The site on this polymerase beta nucleotidyltransferase domain-containing protein from Ignavibacteria posed a mixed chemical problem. A helix and a strand presented hydrophobic side chains among charged ones, so a binder had to cover greasy surface while accommodating lysines, carboxylates and exposed backbone. All structures and binding changes here came from computational prediction, not from experiments.

Target sequence: MKDERLNNIVKILIDKLHPKKLILFGSRGKEVASFNSDYDIAVDTNQISIREKRELKEKIDEIIGLHKFDLVFLKEVEKGFADLIQKTGKVIYER

Starting antibody Fv: VH: EVQLQQSGAELVKPGASVKLSCTSSGFDYDLFYMQWVKQRPEEGLEWIGRIFFYTGETKYDPKFQGKATITVDTSSNTAYLQLNSLTSEDTALYYCTRQEILETYTLDYWGQGTLVTVSA VL: DIQMTQSPASLSASVGETVTITCRASGNIGYRLSWFQQKQGKSPQLLVYSTDNLEDGVPSRFSGSGSGTQYSLKINSLQPEDFGTYYCQHNYGTPLTFGGGTKLEIK

Computed backbone of the complex, before any changes:
């Protein structure tokens, strides 16, 4: 696999969240450089606690080093944004 | 380079079960789906189901619920399709296929097919 | 579950002609449609994924298009090696159903 960090992140998300779906998304166009995340992933899963989110972020931080990671919980964001991600993003895992 | 090698042809009696294998070589990771596809003589392709190697999670077409069971042995990179309670309608060529979904470029791999003949 | 209706079921054409094969989904599949070619006695091979992306090594005379529930595969300037059976398949969720196939015969 070309991107070992992405593979490891996906495994962590599957193992910890048992999601229905994972979507890879990200900013398009070079004019929006302020959203310069290397990994933008949306997850369709049941809501987890703030403590669980913090623990998950810490585990992923061990993998990503200096890269940026953005995790979006589809059930927790504005419906318009969730709909946009689902319309335009690449589904990379689906239960 | 990924290659999918399927087990040999089977001649079986009605009511029996058969277990087909599909061995993958050339990959050393488990974030992929293995799928099984049925093709009866002179007919189209039917999707049977899939298994995600990392989790072992399976999904089936409802038409194959109870008929088919898909399993994996990750230590040998082998997926299995078990077909139960065989009838003449199960006489077909069975393919395994492995599709990558994490890459921009989709690589598509198919086994050579295993012929199952159900004959009294 | 989403069903795929593929047409025509068979098609005869001459070398050099342009043909179009269509697939209609019973529900919106969000561009998640692939096209496969199967030559007699061989395994299917992927031609097009995600509606209009050619698999590596596929000649540019093949092209896909469509949206929503209606999708097409176009083959420009048919060659002798293009005969065989073509299938569409969606992957918008399980089951990942195939169309019924189109047998392309070269005159």
């Amino acid at each position: 696999m070309k991107d070992e960090r992405l593979n490891n992140i996906v495994k962590i998300l599957i193992d910890k969240l048992h999601p229905k779906k994972l979507i890879l998304f990200g900013s398009r166009g070079k004019e929006v450089a302020s959203f310069n995340s290397d990994y933008d992933i949306a997850v369709d899963t049941n809501q987890i606690s703030i403590r669980e989110k913090r623990e998950l972020k810490e585990k992923i931080d061990e993998i990503i080093g200096l890269h940026k990671f953005d995790l979006v919980f589809l059930k927790e964001v504005e419906k318009g944004f969730a709909d946009l991600i689902q319309k335009t993003g690449k589904v990379i895992y689906e239960r | 380079e990924v290659q999918l090698q399927q087990s040999g042809a089977e001649l079986v009696k009605p009511g029996a079960s058969v277990k087909l294998s599909c061995t993958s070589s050339g990959f050393d990771y488990d974030l992929f789906y293995m799928q099984w596809v049925k093709q009866r003589p002179e007919e189209g392709l039917e999707w049977i189901g899939r298994i995600f190697f990392y989790t072992g999670e399976t999904k089936y077409d409802p038409k194959f619920q109870g008929k088919a069971t898909i399993t994996v042995d990750t230590s040998s990179n082998t997926a299995y399709l078990q077909l139960n309670s065989l009838t003449s309608e199960d006489t077909a060529l069975y393919y395994c296929t492995r599709q990558e979904i994490l890459e921009t470029y989709t690589l598509d791999y198919w086994g050579q097919g295993t012929l199952v003949t159900v004959s009294a | 579950d989403i069903q795929m209706t593929q047409s025509p079921a068979s098609l005869s054409a001459s070398v050099g002609e342009t043909v179009t094969i269509t697939c209609r989904a019973s529900g919106n599949i969000g561009y998640r449609l692939s096209w496969f070619q199967q030559k007699q006695g061989k395994s299917p091979q992927l031609l097009v994924y995600s509606t209009d992306n050619l698999e590596d090594g596929v000649p540019s005379r093949f092209s896909g298009s469509g949206s929503g529930t209606q999708y097409s595969l176009k083959i420009n300037s048919l060659q002798p090696e293009d005969f065989g059976t073509y299938y569409c398949q969606h992957n918008y969720g399980t089951p990942l159903t195939f169309g019924g196939g189109t047998k392309l015969e070269i005159k």

H: and L: mark the antibody's heavy and light chains, each numbered sequentially; unprefixed residues belong to the target. Each mutant was built on and compared with the baseline, the best design up to that point.

## Mutant 1

The H:Phe52Gln and H:Glu57Asp changes in CDR-H2 badly hurt predicted binding. H:Phe52 had rested against Ile14 and Tyr93, while H:Glu57 hydrogen-bonded to Tyr93 and formed a salt bridge with Arg95. The mutant could not be placed reliably; lost aromatic surface or a shorter acid may have been responsible.

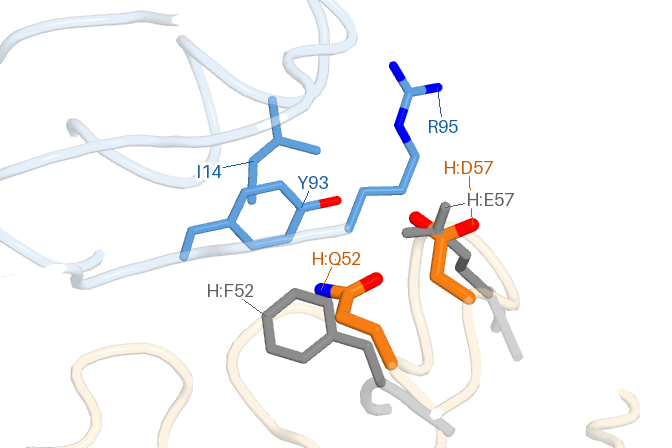
H:Phe52Gln and H:Glu57Asp near Ile14, Tyr93 and Arg95, with old side chains gray, new ones orange and target residues blue. Dashes in these pictures mark polar contacts in a single prediction; some don't hold up in repeat predictions, and the text doesn't count them.

## Mutant 2

Note on H:Tyr105Asn (CDR-H3) and L:Pro95Leu (CDR-L3): predicted binding went up. Neither position had held a steady contact. In a shifted pose, H:Asn105 hydrogen-bonded to the Val91 backbone and L:Leu95 grazed Glu94. L:Arg32 gained hydrogen bonds to the Lys87 and Gly89 backbone, and the L:Thr94 backbone bonded to Glu94. This polar pairing plausibly helped, and both replacements entered the baseline.

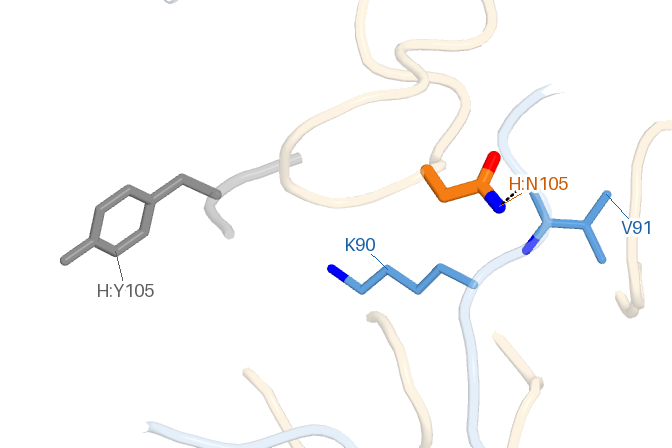
H:Tyr105Asn near Lys90 and Val91, with the old binder laid onto the new pose.

## Mutant 3

Introducing H:Asp30Tyr and H:Leu31Tyr into CDR-H1 sharply lowered predicted affinity. H:Asp30 had formed a salt bridge with Lys11, and H:Leu31 had nestled against Asn7, Val10 and Lys11 on the helix. No dependable pose emerged, perhaps because the tyrosines removed a charge pair and crowded the helix.

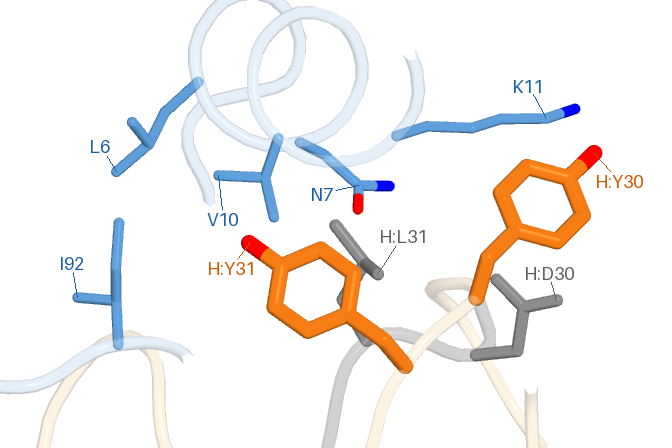
H:Asp30Tyr and H:Leu31Tyr near Asn7, Val10 and Lys11.

## Mutant 4

The H:Tyr29His and H:Tyr33Trp changes in CDR-H1, with H:Tyr54Pro in CDR-H2, severely hurt modelled binding. H:Tyr29 had leaned on Lys2, and H:Tyr33 had hydrogen-bonded to the Glu94 backbone. H:Tyr54 had covered Lys11, Ile14 and Asp15, hydrogen-bonding to the last. The mutant's placement was uncertain, but proline could supply neither that ring surface nor the hydroxyl.

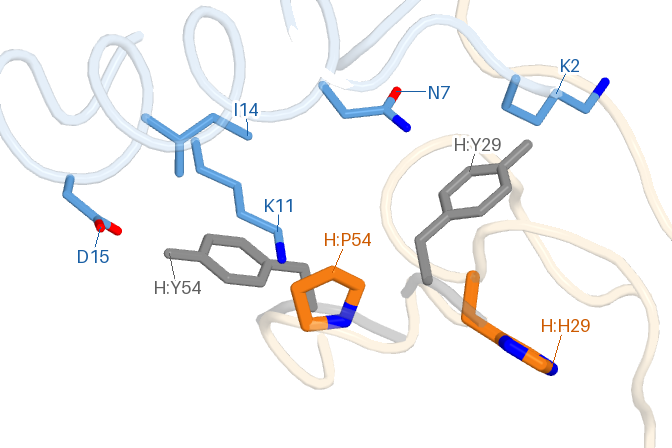
H:Tyr54Pro and H:Tyr29His near Lys2, Lys11, Ile14 and Asp15, with the mutant laid onto the baseline pose.

## Mutant 5

Note on H:Leu31Tyr and H:Tyr54Leu: predicted binding went far down. Both original residues had lain against the helix, and exchanging them left no trustworthy pose. Leucine could not hydrogen-bond to Asp15, and tyrosine may have fitted poorly beside Val10.

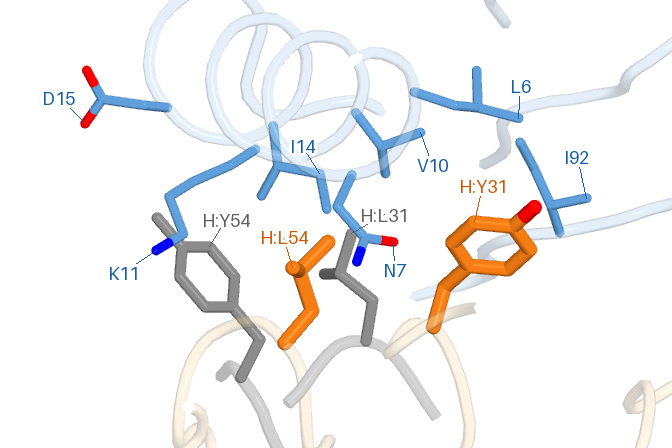
H:Leu31Tyr and H:Tyr54Leu near Val10, Lys11, Ile14 and Asp15.

## Mutant 6

Introducing H:Leu31Phe, H:Lys59Met (CDR-H2) and H:Glu103Ser (CDR-H3) lowered predicted affinity. H:Phe31 retained leucine's helix contacts, and H:Ser103 kept the main-chain hydrogen bond to Lys90. However, H:Met59 lost lysine's bond to the Arg95 backbone and only brushed Glu94, while L:Thr94 stopped resting on Glu94. The cost may therefore have arisen at the target's C-terminal end.

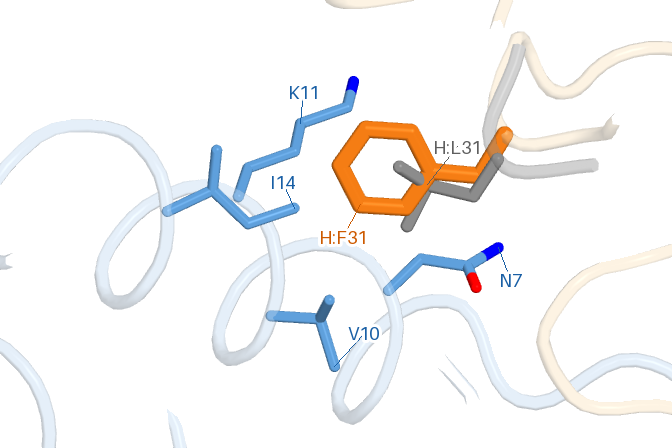
H:Leu31Phe near Asn7, Val10, Lys11 and Ile14.

## Mutant 7

The H:Arg50Tyr (CDR-H2) and L:Arg32Met (CDR-L1) changes were roughly neutral for predicted binding. H:Tyr50 only skimmed Glu94, whose backbone the arginine had hydrogen-bonded. L:Met32 traded bonds to the Lys87 and Gly89 backbone for contact with Lys90, and H:Glu57 no longer rested on Arg95. Those arginine bonds seemed dispensable or compensated, but the baseline stayed unchanged.

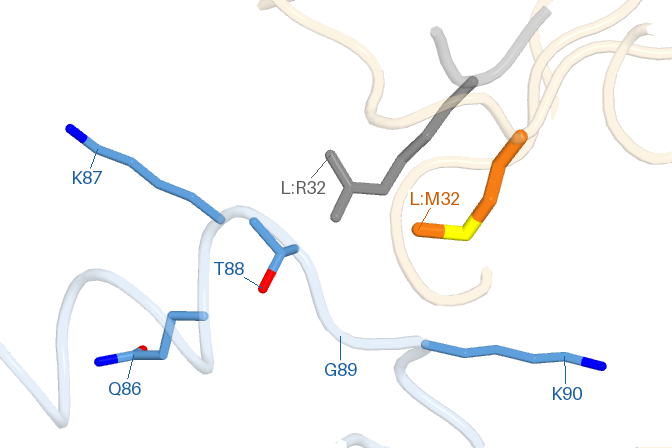
L:Arg32Met near Lys87, Gly89 and Lys90.

## Mutant 8

Note on H:Tyr29Ser, H:Thr104Arg (CDR-H3) and L:Tyr31Ser (CDR-L1): computed binding went up. H:Ser29 only brushed Lys2 and Asn7, where tyrosine had leaned on Lys2. H:Arg104 lost threonine's faint touch on Lys90, and L:31 made no steady contact either way. Hydrogen bonds from L:Arg32 to Lys87 and L:Thr94 to Glu94 also disappeared. The contacts did not explain the gain. All three replacements were carried forward.

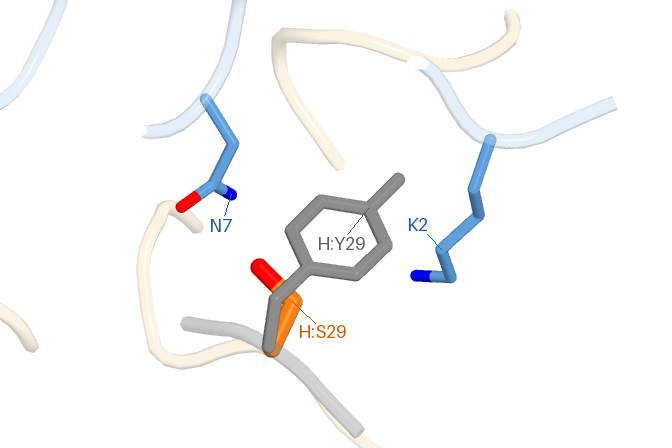
H:Tyr29Ser near Lys2 and Asn7.

## Mutant 9

Introducing H:Asp28Asn (CDR-H1), H:Tyr33Phe and H:Asn105Tyr lowered expected affinity. The uncharged H:Asn28 lost the salt bridge to Lys2, and H:Phe33, lacking a hydroxyl, lost the bond to the Glu94 backbone. These were the likelier costs, since H:Tyr105 lay against Lys90 and Val91 and kept the Val91 backbone bond, which evidently did not require asparagine.

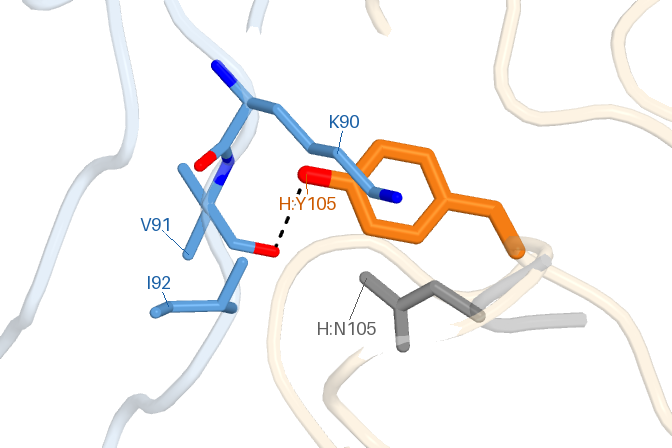
H:Asn105Tyr near Lys90, Val91 and Ile92.

## Mutant 10

The H:Ser29Phe, H:Glu103Asp and L:Ser31Tyr changes greatly hurt predicted binding. H:Phe29 lost serine's light contacts, yet H:Asp103 made a main-chain hydrogen bond to Lys90, which glutamate had only grazed in this baseline. L:Tyr31 reached the target's Lys30 and Glu31, and L:Arg32 regained its Lys87 bond. The added contacts left the drop unexplained.

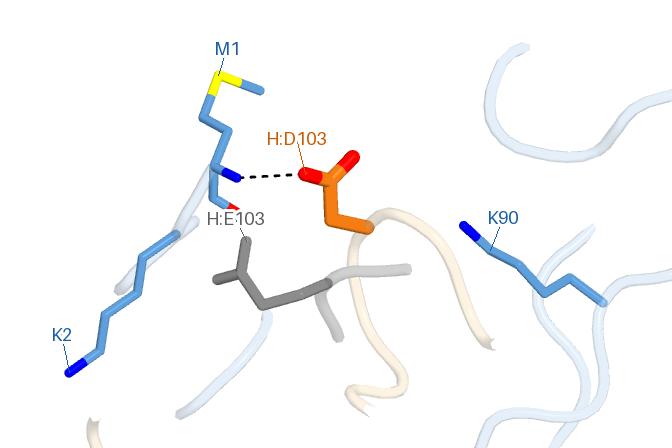
H:Glu103Asp near Met1, Lys2 and Lys90.

## Mutant 11

Note on H:Leu31Asp and L:Tyr92Leu (CDR-L3): modelled binding went down steeply, and no reliable pose remained. L:Tyr92 had made no steady target contact, so suspicion fell on replacing the leucine beside Val10 with a carboxylate, which is costly to bury.

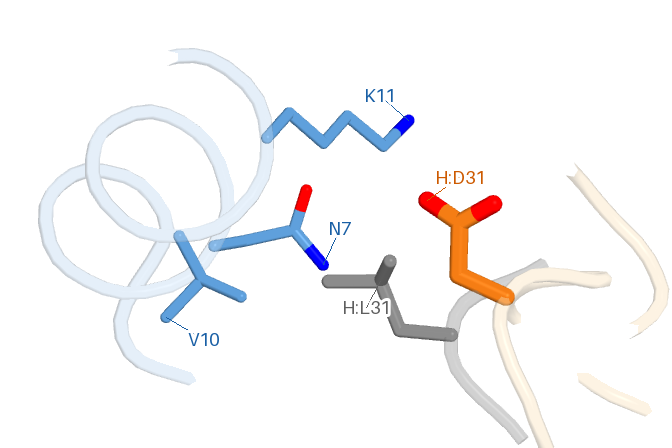
H:Leu31Asp near Asn7, Val10 and Lys11, with the mutant laid onto the baseline pose.

## Mutant 12

Introducing H:Leu31Gln, H:Thr55Met (CDR-H2) and H:Lys59Tyr greatly lowered predicted affinity. H:Thr55 had lightly touched Ile14 and Tyr93, and H:Lys59 had bonded to the Arg95 backbone. The mutant's pose was unresolved. A polar amide in leucine's place on the helix may have contributed, as may the loss of lysine's bond.

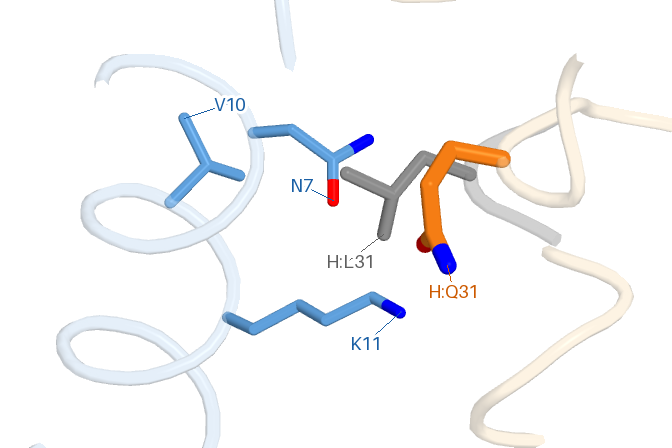
H:Leu31Gln near Asn7, Val10 and Lys11, with the mutant laid onto the baseline pose.

## Mutant 13

The H:Asp28Tyr, H:Ser29Asn and H:Asp30Arg changes badly hurt computed binding. H:Asn29 gained a hydrogen bond to Asn7, but the salt bridges to Lys2 and Lys11 vanished, and neither H:Tyr28 nor H:Arg30 held a steady contact. Removing the acids and putting a positive charge near these lysines probably outweighed the new bond.

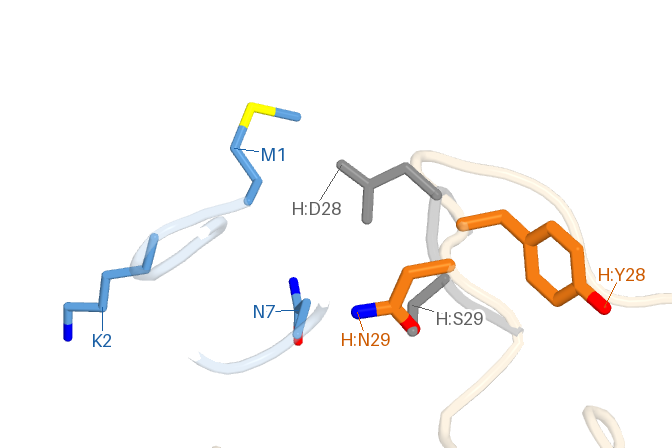
H:Asp28Tyr and H:Ser29Asn near Met1, Lys2 and Asn7.

## Mutant 14

Note on H:Gly56Lys (CDR-H2) and H:Glu100Asp (CDR-H3): predicted binding went up. Neither position held a steady target contact before or after, so any effect was presumably indirect, perhaps through loop shape. Both replacements joined the baseline.

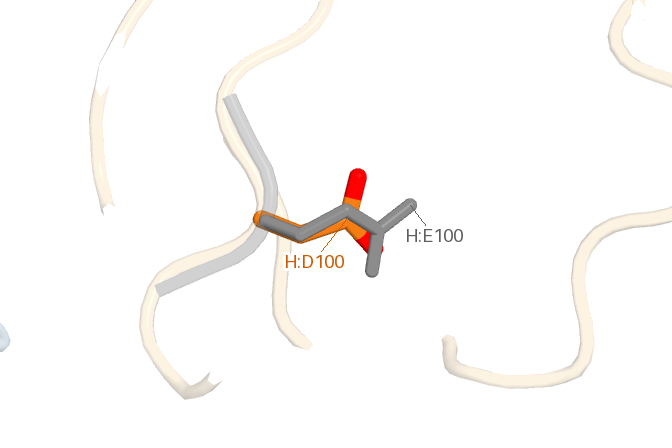
H:Glu100Asp, with no target residue close enough to be drawn.

## Mutant 15

Introducing H:Tyr54Phe and L:Gly93Leu (CDR-L3) lowered predicted affinity. H:Phe54 still covered Lys11, Ile14 and Asp15 but lost the hydrogen bond to Asp15. L:Leu93 settled against Val91 and Glu94, where glycine had only grazed Glu94, and H:Ser29 gained a bond to Asn7. The missing hydroxyl was a plausible cause, though it was not tested alone.

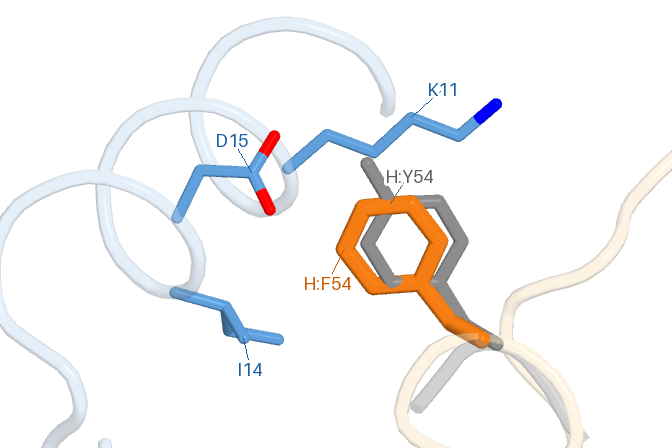
H:Tyr54Phe near Lys11, Ile14 and Asp15.

## What the predictions favored

Mutant 14 was the best design, carrying H:Tyr29Ser, H:Gly56Lys, H:Glu100Asp, H:Thr104Arg, H:Tyr105Asn, L:Tyr31Ser and L:Pro95Leu. Its predicted binding was far better than the starting antibody's, with moderate confidence in the interface.

Final sequence: VH: EVQLQQSGAELVKPGASVKLSCTSSGFDSDLFYMQWVKQRPEEGLEWIGRIFFYTKETKYDPKFQGKATITVDTSSNTAYLQLNSLTSEDTALYYCTRQDILERNTLDYWGQGTLVTVSA VL: DIQMTQSPASLSASVGETVTITCRASGNIGSRLSWFQQKQGKSPQLLVYSTDNLEDGVPSRFSGSGSGTQYSLKINSLQPEDFGTYYCQHNYGTLLTFGGGTKLEIK

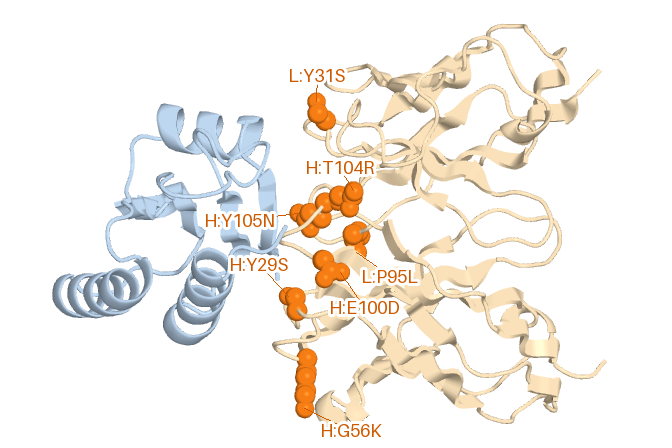
The final complex, with the target pale blue, the binder pale orange and side chains that differ from the start as orange spheres.

Because replacements always came in groups, individual preferences remained inferences. Around the helix, the predictions favored acids at H:28 and H:30 facing Lys2 and Lys11, leucine at H:31 against Val10, and tyrosine at H:54 covering Ile14 and bonding to Asp15. H:Leu102 added hydrophobic cover over Leu6, Asn7 and Val10, and the H:Phe52 ring spanned Ile14 and Tyr93.

Along the strand, they favored hydrophobic contact from H:Ile101 to Ile92, a long acid at H:57 reaching Tyr93 and Arg95, and hydrogen bonds from H:Tyr33 to the Glu94 backbone, H:105 to the Val91 backbone and the H:103 main chain to Lys90. H:Arg50 and L:Arg32 appeared more negotiable.

The changes to avoid were removing the CDR-H1 acids, placing polar or aromatic residues at H:31, and giving up the hydroxyls of H:Tyr33 and H:Tyr54 or the amine of H:Lys59. Predicted gains came from positions with little or no prior contact, while these core residues stayed intact.